User: The target is a DUF3850 domain-containing protein from Pseudomonas.

Target sequence: MRKFKLKFKYDADDMNPKTLETDRSIKVGDAVELEDGFWYGVMEIRILKRDIQLILSKSSQDAEEAKLVMMQLLSD

Starting nanobody, numbered sequentially along the chain: QVQLVESGGGLVQAGASLRLSCAASGSISSSNIKAMGWYRQAPGKQRELVAAIYSFSGGTNYADSVKGRFTISRDRAKNMVYLQMNSLKPEDTAVYYCNFKIRRGKDVVDSWGQGTQVTVSS

Predicted starting complex, target first:
Amino acid sequence: MRKFKLKFKYDADDMNPKTLETDRSIKVGDAVELEDGFWYGVMEIRILKRDIQLILSKSSQDAEEAKLVMMQLLSD
Amino acid sequence: QVQLVESGGGLVQAGASLRLSCAASGSISSSNIKAMGWYRQAPGKQRELVAAIYSFSGGTNYADSVKGRFTISRDRAKNMVYLQMNSLKPEDTAVYYCNFKIRRGKDVVDSWGQGTQVTVSS
Repeated sequence: MRKFKLKFKYDADDMNPKTLETDRSIKVGDAVELEDGFWYGVMEIRILKRDIQLILSKSSQDAEEAKLVMMQLLSD
Repeated sequence: QVQLVESGGGLVQAGASLRLSCAASGSISSSNIKAMGWYRQAPGKQRELVAAIYSFSGGTNYADSVKGRFTISRDRAKNMVYLQMNSLKPEDTAVYYCNFKIRRGKDVVDSWGQGTQVTVSS
């Protein structure tokens, strides 16, 4: 199990999940499902002093939508 | 539109318990609710998150100041959210607001209740 800190670039809210625990290998461009039932594209991975942080794109209802939405936002 | 109505607030002595309820009504699909929870605001302070429950996992998140004393729960069939507040302290005095985070298309919107006053006397 790895634990990632989360930062929401577009949907920032103090109610959002703070972390993701997963056995998955996560890379930029992947989509992740959070406890809220929504999918988020991983736009950036930041290595912090004690943590690994995922920078997340807008919420989507499935993984493919999350990736497409993220790619559109990156090209804007 | 989603309408939220809080109830269960009041004046109690320190050490007492209260249970807040939040009834959601209106046109909402449960699959579009990301999270539900309670905020509070004391006079002269910023509104702060008290407790959240996530739609998909049922996982919970609490402010440090209420951990072990407050419990958030839900009734999905009735569209209800509850906050059980035990071992109340004067510092818990605030207006408590129910809040739903709802996905609407590509955006996330808030639905807020009008608030219910909780006053804890020493």

Expert: All structures and binding outcomes here are computed predictions, not measurements.

User: True or false: the nanobody's N99W variant binds less tightly than the parent sequence.

Expert: True, it is predicted to bind far less tightly. N99 in CDR3 rests against target M15, and with tryptophan there the nanobody has no reliable placement on the target. The large ring probably lacks room.

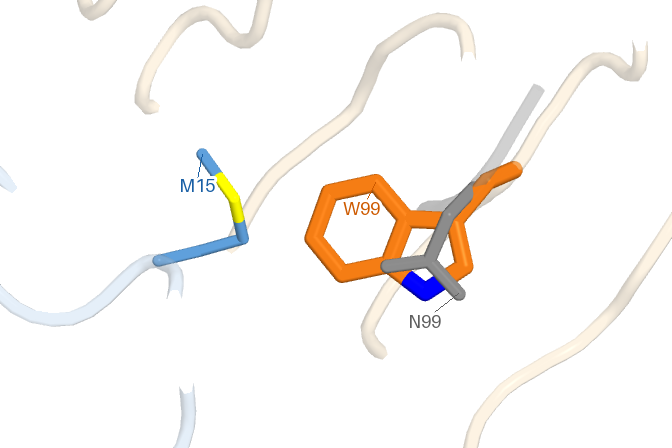
N99W beside target M15, with the old side chain gray, the new one orange and target residues blue. Throughout, dashed lines are the polar contacts of just the one model drawn; the text follows the consensus of the predictions, so the two can differ.

User: Is the interaction likely to be reinforced by S31D?

Expert: No, it is expected to stay about the same. Serine and aspartate at this CDR1 position both only graze target F38, although binder N32 loses its hydrogen bond to target Q61. The parent sequence keeps S31.

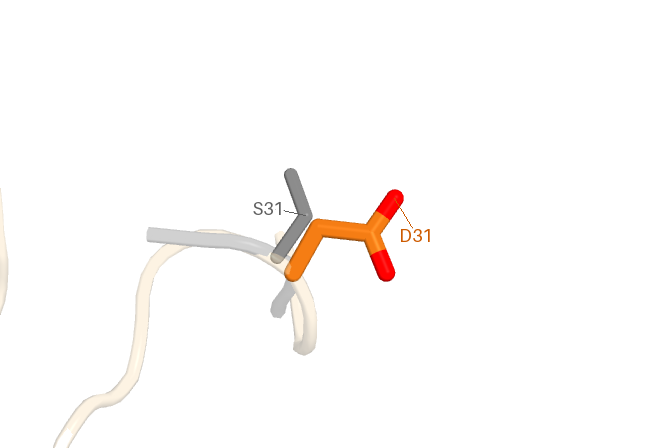
S31D, with no target residue close enough to draw.

User: Any binding penalty from Y54S?

Expert: Yes, a large predicted penalty. Y54 in CDR2 hydrogen-bonds to the backbone of target M15 and N16 and lies against N16, P17 and E35. Serine yields no convincing complex, presumably because it lacks both the reach and the ring.

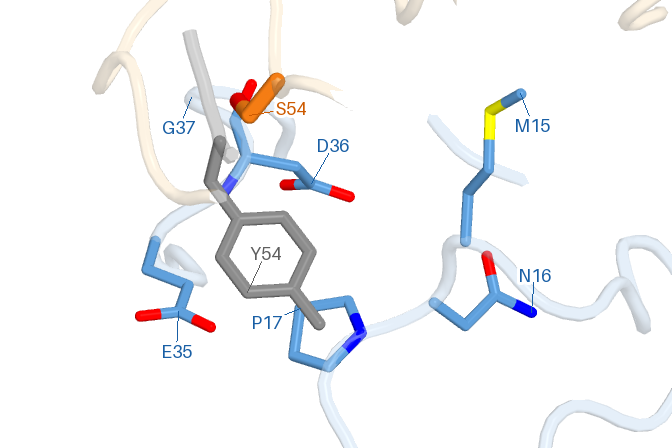
Y54S among target M15, N16, P17 and E35.

User: How does K34Y alter recognition of the target?

Expert: Predicted recognition worsens sharply. K34 in CDR1 forms a salt bridge with target D36, packs against D36 and F38, and hydrogen-bonds to Y40. Tyrosine leaves the binding mode uncertain, suggesting that this acidic spot suits a slender, positive side chain.

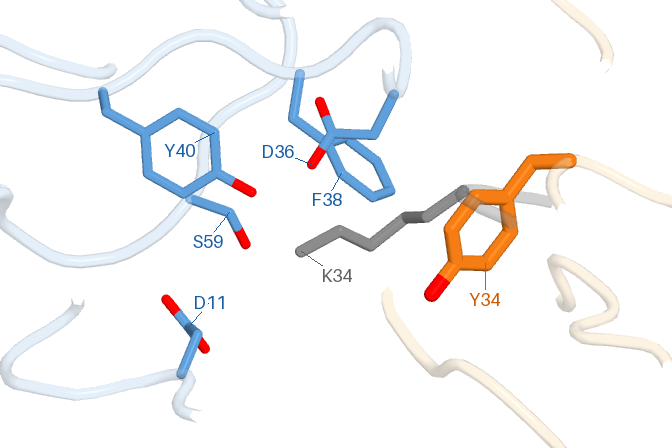
K34Y with target D36, F38 and Y40.

User: Is A52F likely to strengthen binding?

Expert: No, it is predicted to weaken it. Either residue at this CDR2 position contacts target M15, but phenylalanine seems to crowd its neighbours. Despite some new contacts elsewhere, binder framework residues Y39 and L49 stop packing against target D14, and binder Y54 against target N16.

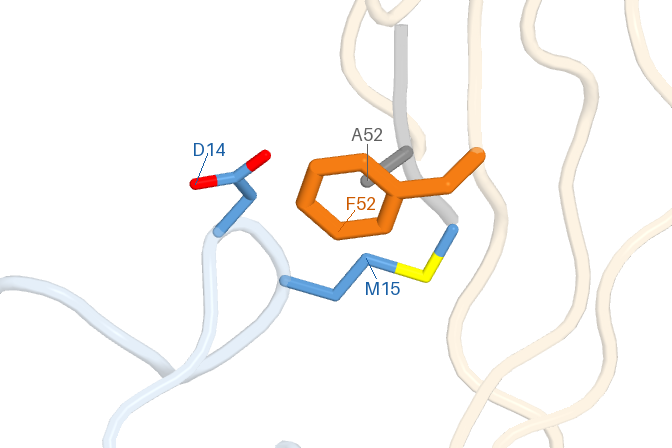
A52F beside target D14 and M15.

User: Is the R103K variant worth synthesizing if my goal is tighter binding?

Expert: Yes, predicted binding improves. R103 in CDR3 contacts target F38 and S60, hydrogen-bonds to the backbone of S59 and S60, and forms a salt bridge with E65. Lysine keeps F38 and the S59 backbone bond, adding packing and a side-chain hydrogen bond at S59. That fit may outweigh losing S60, E65 and the bond from binder N32 to target Q61. R103K joins the parent sequence.

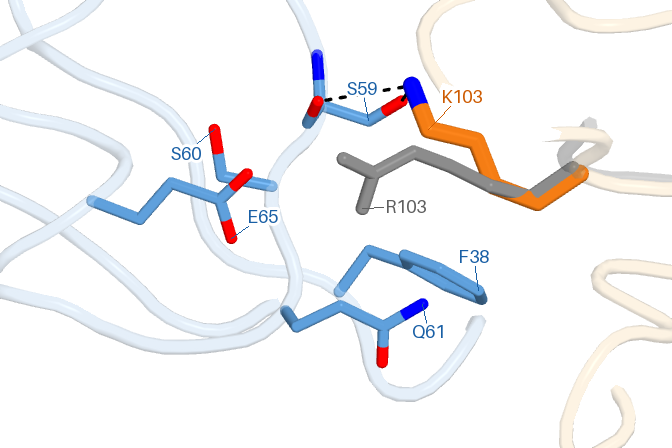
R103K with target F38, S59, S60 and E65.

User: True or false: adding D110R makes this parent sequence bind less tightly.

Expert: False; it is predicted to bind more tightly. D110 in CDR3 sits near the like charge of target D13, whereas arginine packs against D13 and forms a salt bridge. Turning repulsion into attraction probably explains the gain. Binder K34 and K101 also gain hydrogen bonds to target S59 and the D11 backbone, respectively, while some packing against M15 and S59 disappears. D110R is carried forward too.

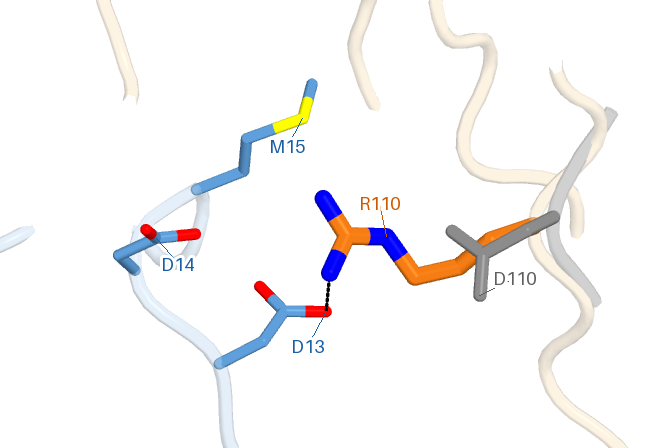
D110R with target D13, D14 and M15.

User: Is N32G likely to reinforce the interaction?

Expert: No, modelled binding hardly changes, so N32 stays. In the current parent sequence this CDR1 residue again hydrogen-bonds to target Q61, while glycine merely brushes target F38. The bond comes and goes between variants and appears dispensable.

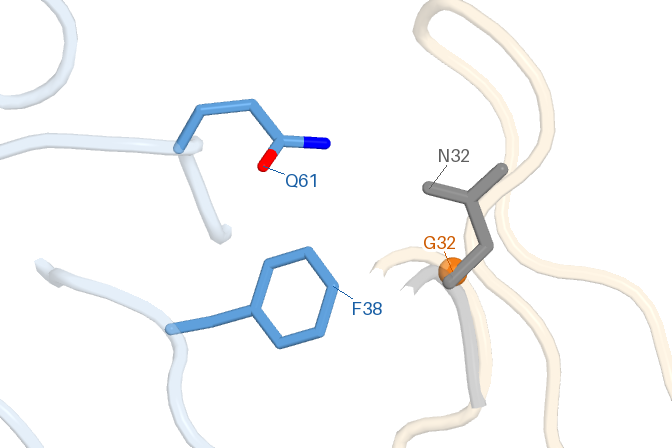
N32G near target F38 and Q61.

User: Does S57G carry a binding penalty?

Expert: Yes, a heavy one is predicted. S57 in CDR2 holds target E35 through packing and through backbone and side-chain hydrogen bonds. Glycine scarcely reaches E35, and CDR3 loses some contact with target D11 and D13. The missing hydroxyl and a looser backbone may both contribute.

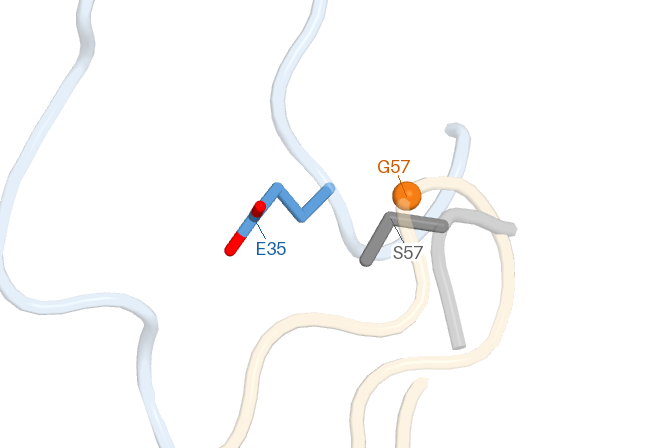
S57G beside target E35.

User: How does the nanobody mutation G37P alter recognition?

Expert: Computed recognition becomes far worse. Binder G37 only skims target M15, yet proline gives no dependable complex. That contact explains little; proline may distort the nanobody's own backbone.

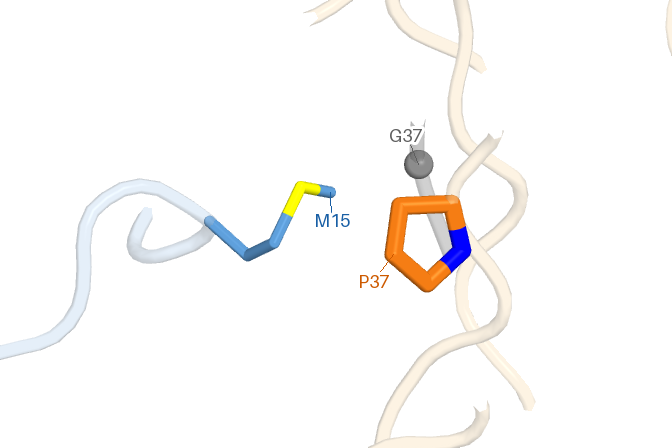
Binder G37P near target M15.

User: Is I33Q likely to strengthen binding?

Expert: No, it is expected to weaken it greatly. Both residues make only glancing contact with target D36 and F38, so the cause may be indirect, with hydrophobic I33 supporting the shape of CDR1. Binder A52 loses target M15, and binder K101 trades its hydrogen bond to target D11 for one to N16.

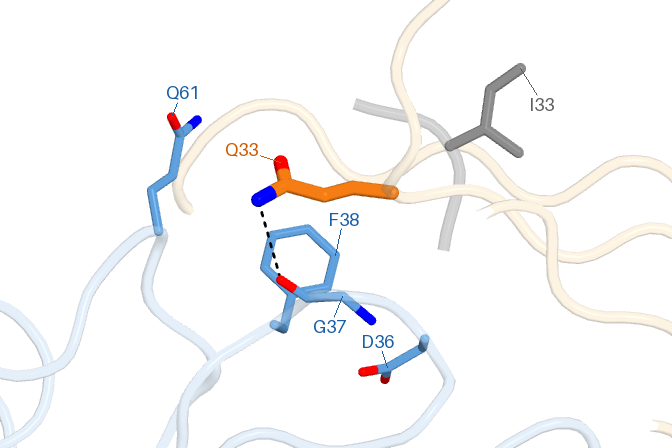
I33Q near target D36 and F38.

User: For tighter binding, is K101R worth making?

Expert: No, it is predicted to bind far worse. At this CDR3 position, arginine keeps lysine's salt bridge to target D13, adds one to D14 and touches M15, but loses the D11 backbone bond. Binder K34, A52 and R110 each lose contact too, so the larger group probably unsettles its surroundings despite the extra salt bridge.

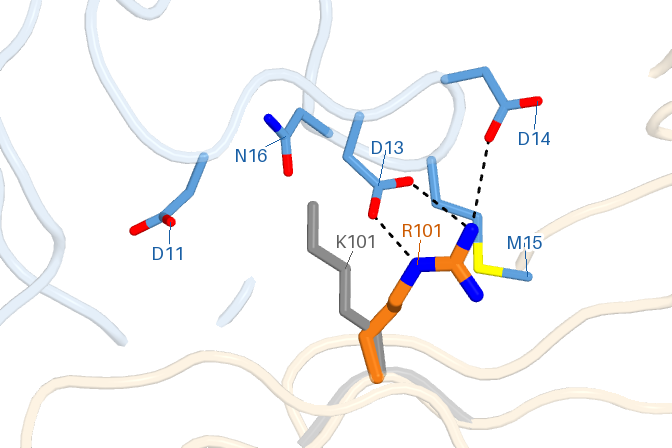
K101R with target D11, D13, D14 and M15.

User: True or false: the A35T variant binds less tightly than the parent sequence.

Expert: True, by a wide predicted margin. A35 in CDR1 now has little contact with target M15, while threonine packs against it. Binder K101 shifts from the target's D11 backbone toward M15 and N16, and binder V108 leaves target D11. Even modest bulk here may displace CDR3.

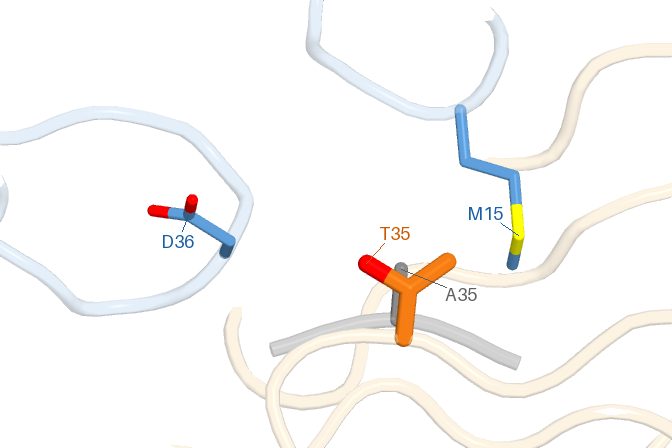
A35T with target M15 and D36.

User: Is the interaction likely to be reinforced by S55I?

Expert: No, it is predicted to be badly undermined. S55 in CDR2 only grazes target E35 and D36, yet isoleucine leaves no credible bound arrangement. The contacts do not explain this; a branched, hydrophobic side chain may disturb the loop.

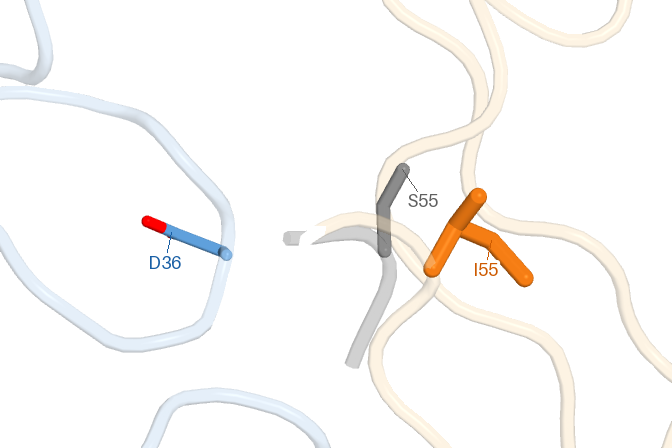
S55I beside target D36.

User: Any binding penalty from S31N?

Expert: None is predicted, and no bonus either. Like serine and aspartate, asparagine just brushes target F38, which fits a tolerant position at the rim. S31 stays.

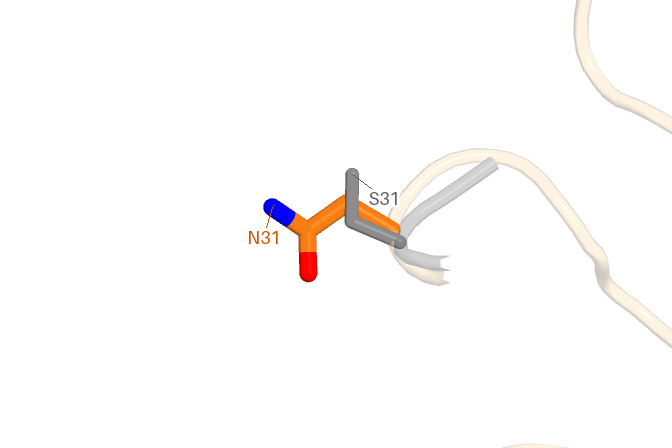
S31N, with no target residue near enough to show.

User: How does F56H alter recognition?

Expert: Predicted recognition is essentially unchanged. Histidine keeps this CDR2 position's backbone hydrogen bond to target E35 and its packing against target D36 and G37. It gives up phenylalanine's packing against target E33 and E35, apparently at little cost. The parent sequence retains F56.

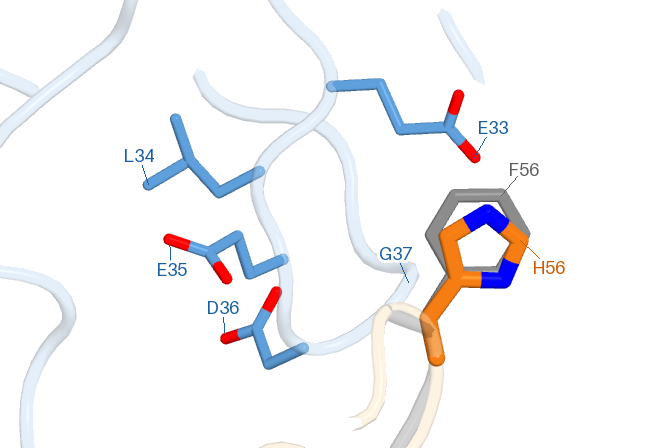
F56H with target E33, E35, D36 and G37.

User: Is G37N in the nanobody likely to strengthen binding?

Expert: No, much weaker binding is predicted. Glycine has only faint contact with target M15, but asparagine, like proline, produces no trustworthy complex. Together they suggest that this position has little room for a side chain.

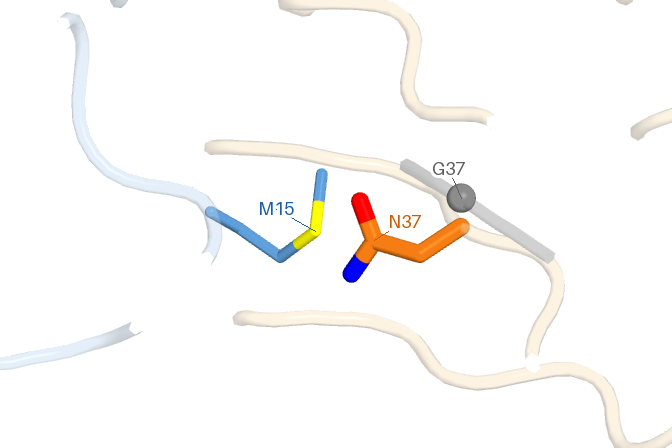
Binder G37N near target M15.

User: Which design comes out best, and what does this target want from a binder?

Expert: The R103K/D110R variant, which is predicted to bind far better than the starting nanobody.

Final sequence: QVQLVESGGGLVQAGASLRLSCAASGSISSSNIKAMGWYRQAPGKQRELVAAIYSFSGGTNYADSVKGRFTISRDRAKNMVYLQMNSLKPEDTAVYYCNFKIKRGKDVVRSWGQGTQVTVSS

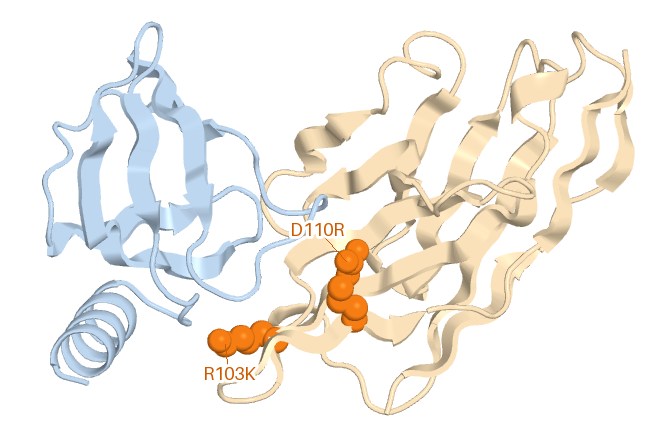
The final complex, with the target pale blue, the binder pale orange and the R103K/D110R side chains as orange spheres.

The predictions favor well-fitted positive side chains facing the target's acidic loops: binder K34 at target D36, and binder K101 and R110 at target D13. Shape matters alongside charge, since lysine beats arginine at 101, where it bonds to the target's D11 backbone, and at 103, where it meets target F38 and S59.

In CDR2 they favor tyrosine at 54 against target M15 to P17, and serine at 57 bonded to target E35. Either phenylalanine or histidine serves at 56. Binder Y39 and L49 cover target D14 and M15, though no variant tests them.

The predictions argue against a negative charge facing target D13 and against added bulk around target M15, at binder positions 35, 37, 52 and 99. They also favor keeping binder I33 and S55 despite their sparse contacts, whereas positions 31 and 32 tolerate the mutations tried without gaining from them.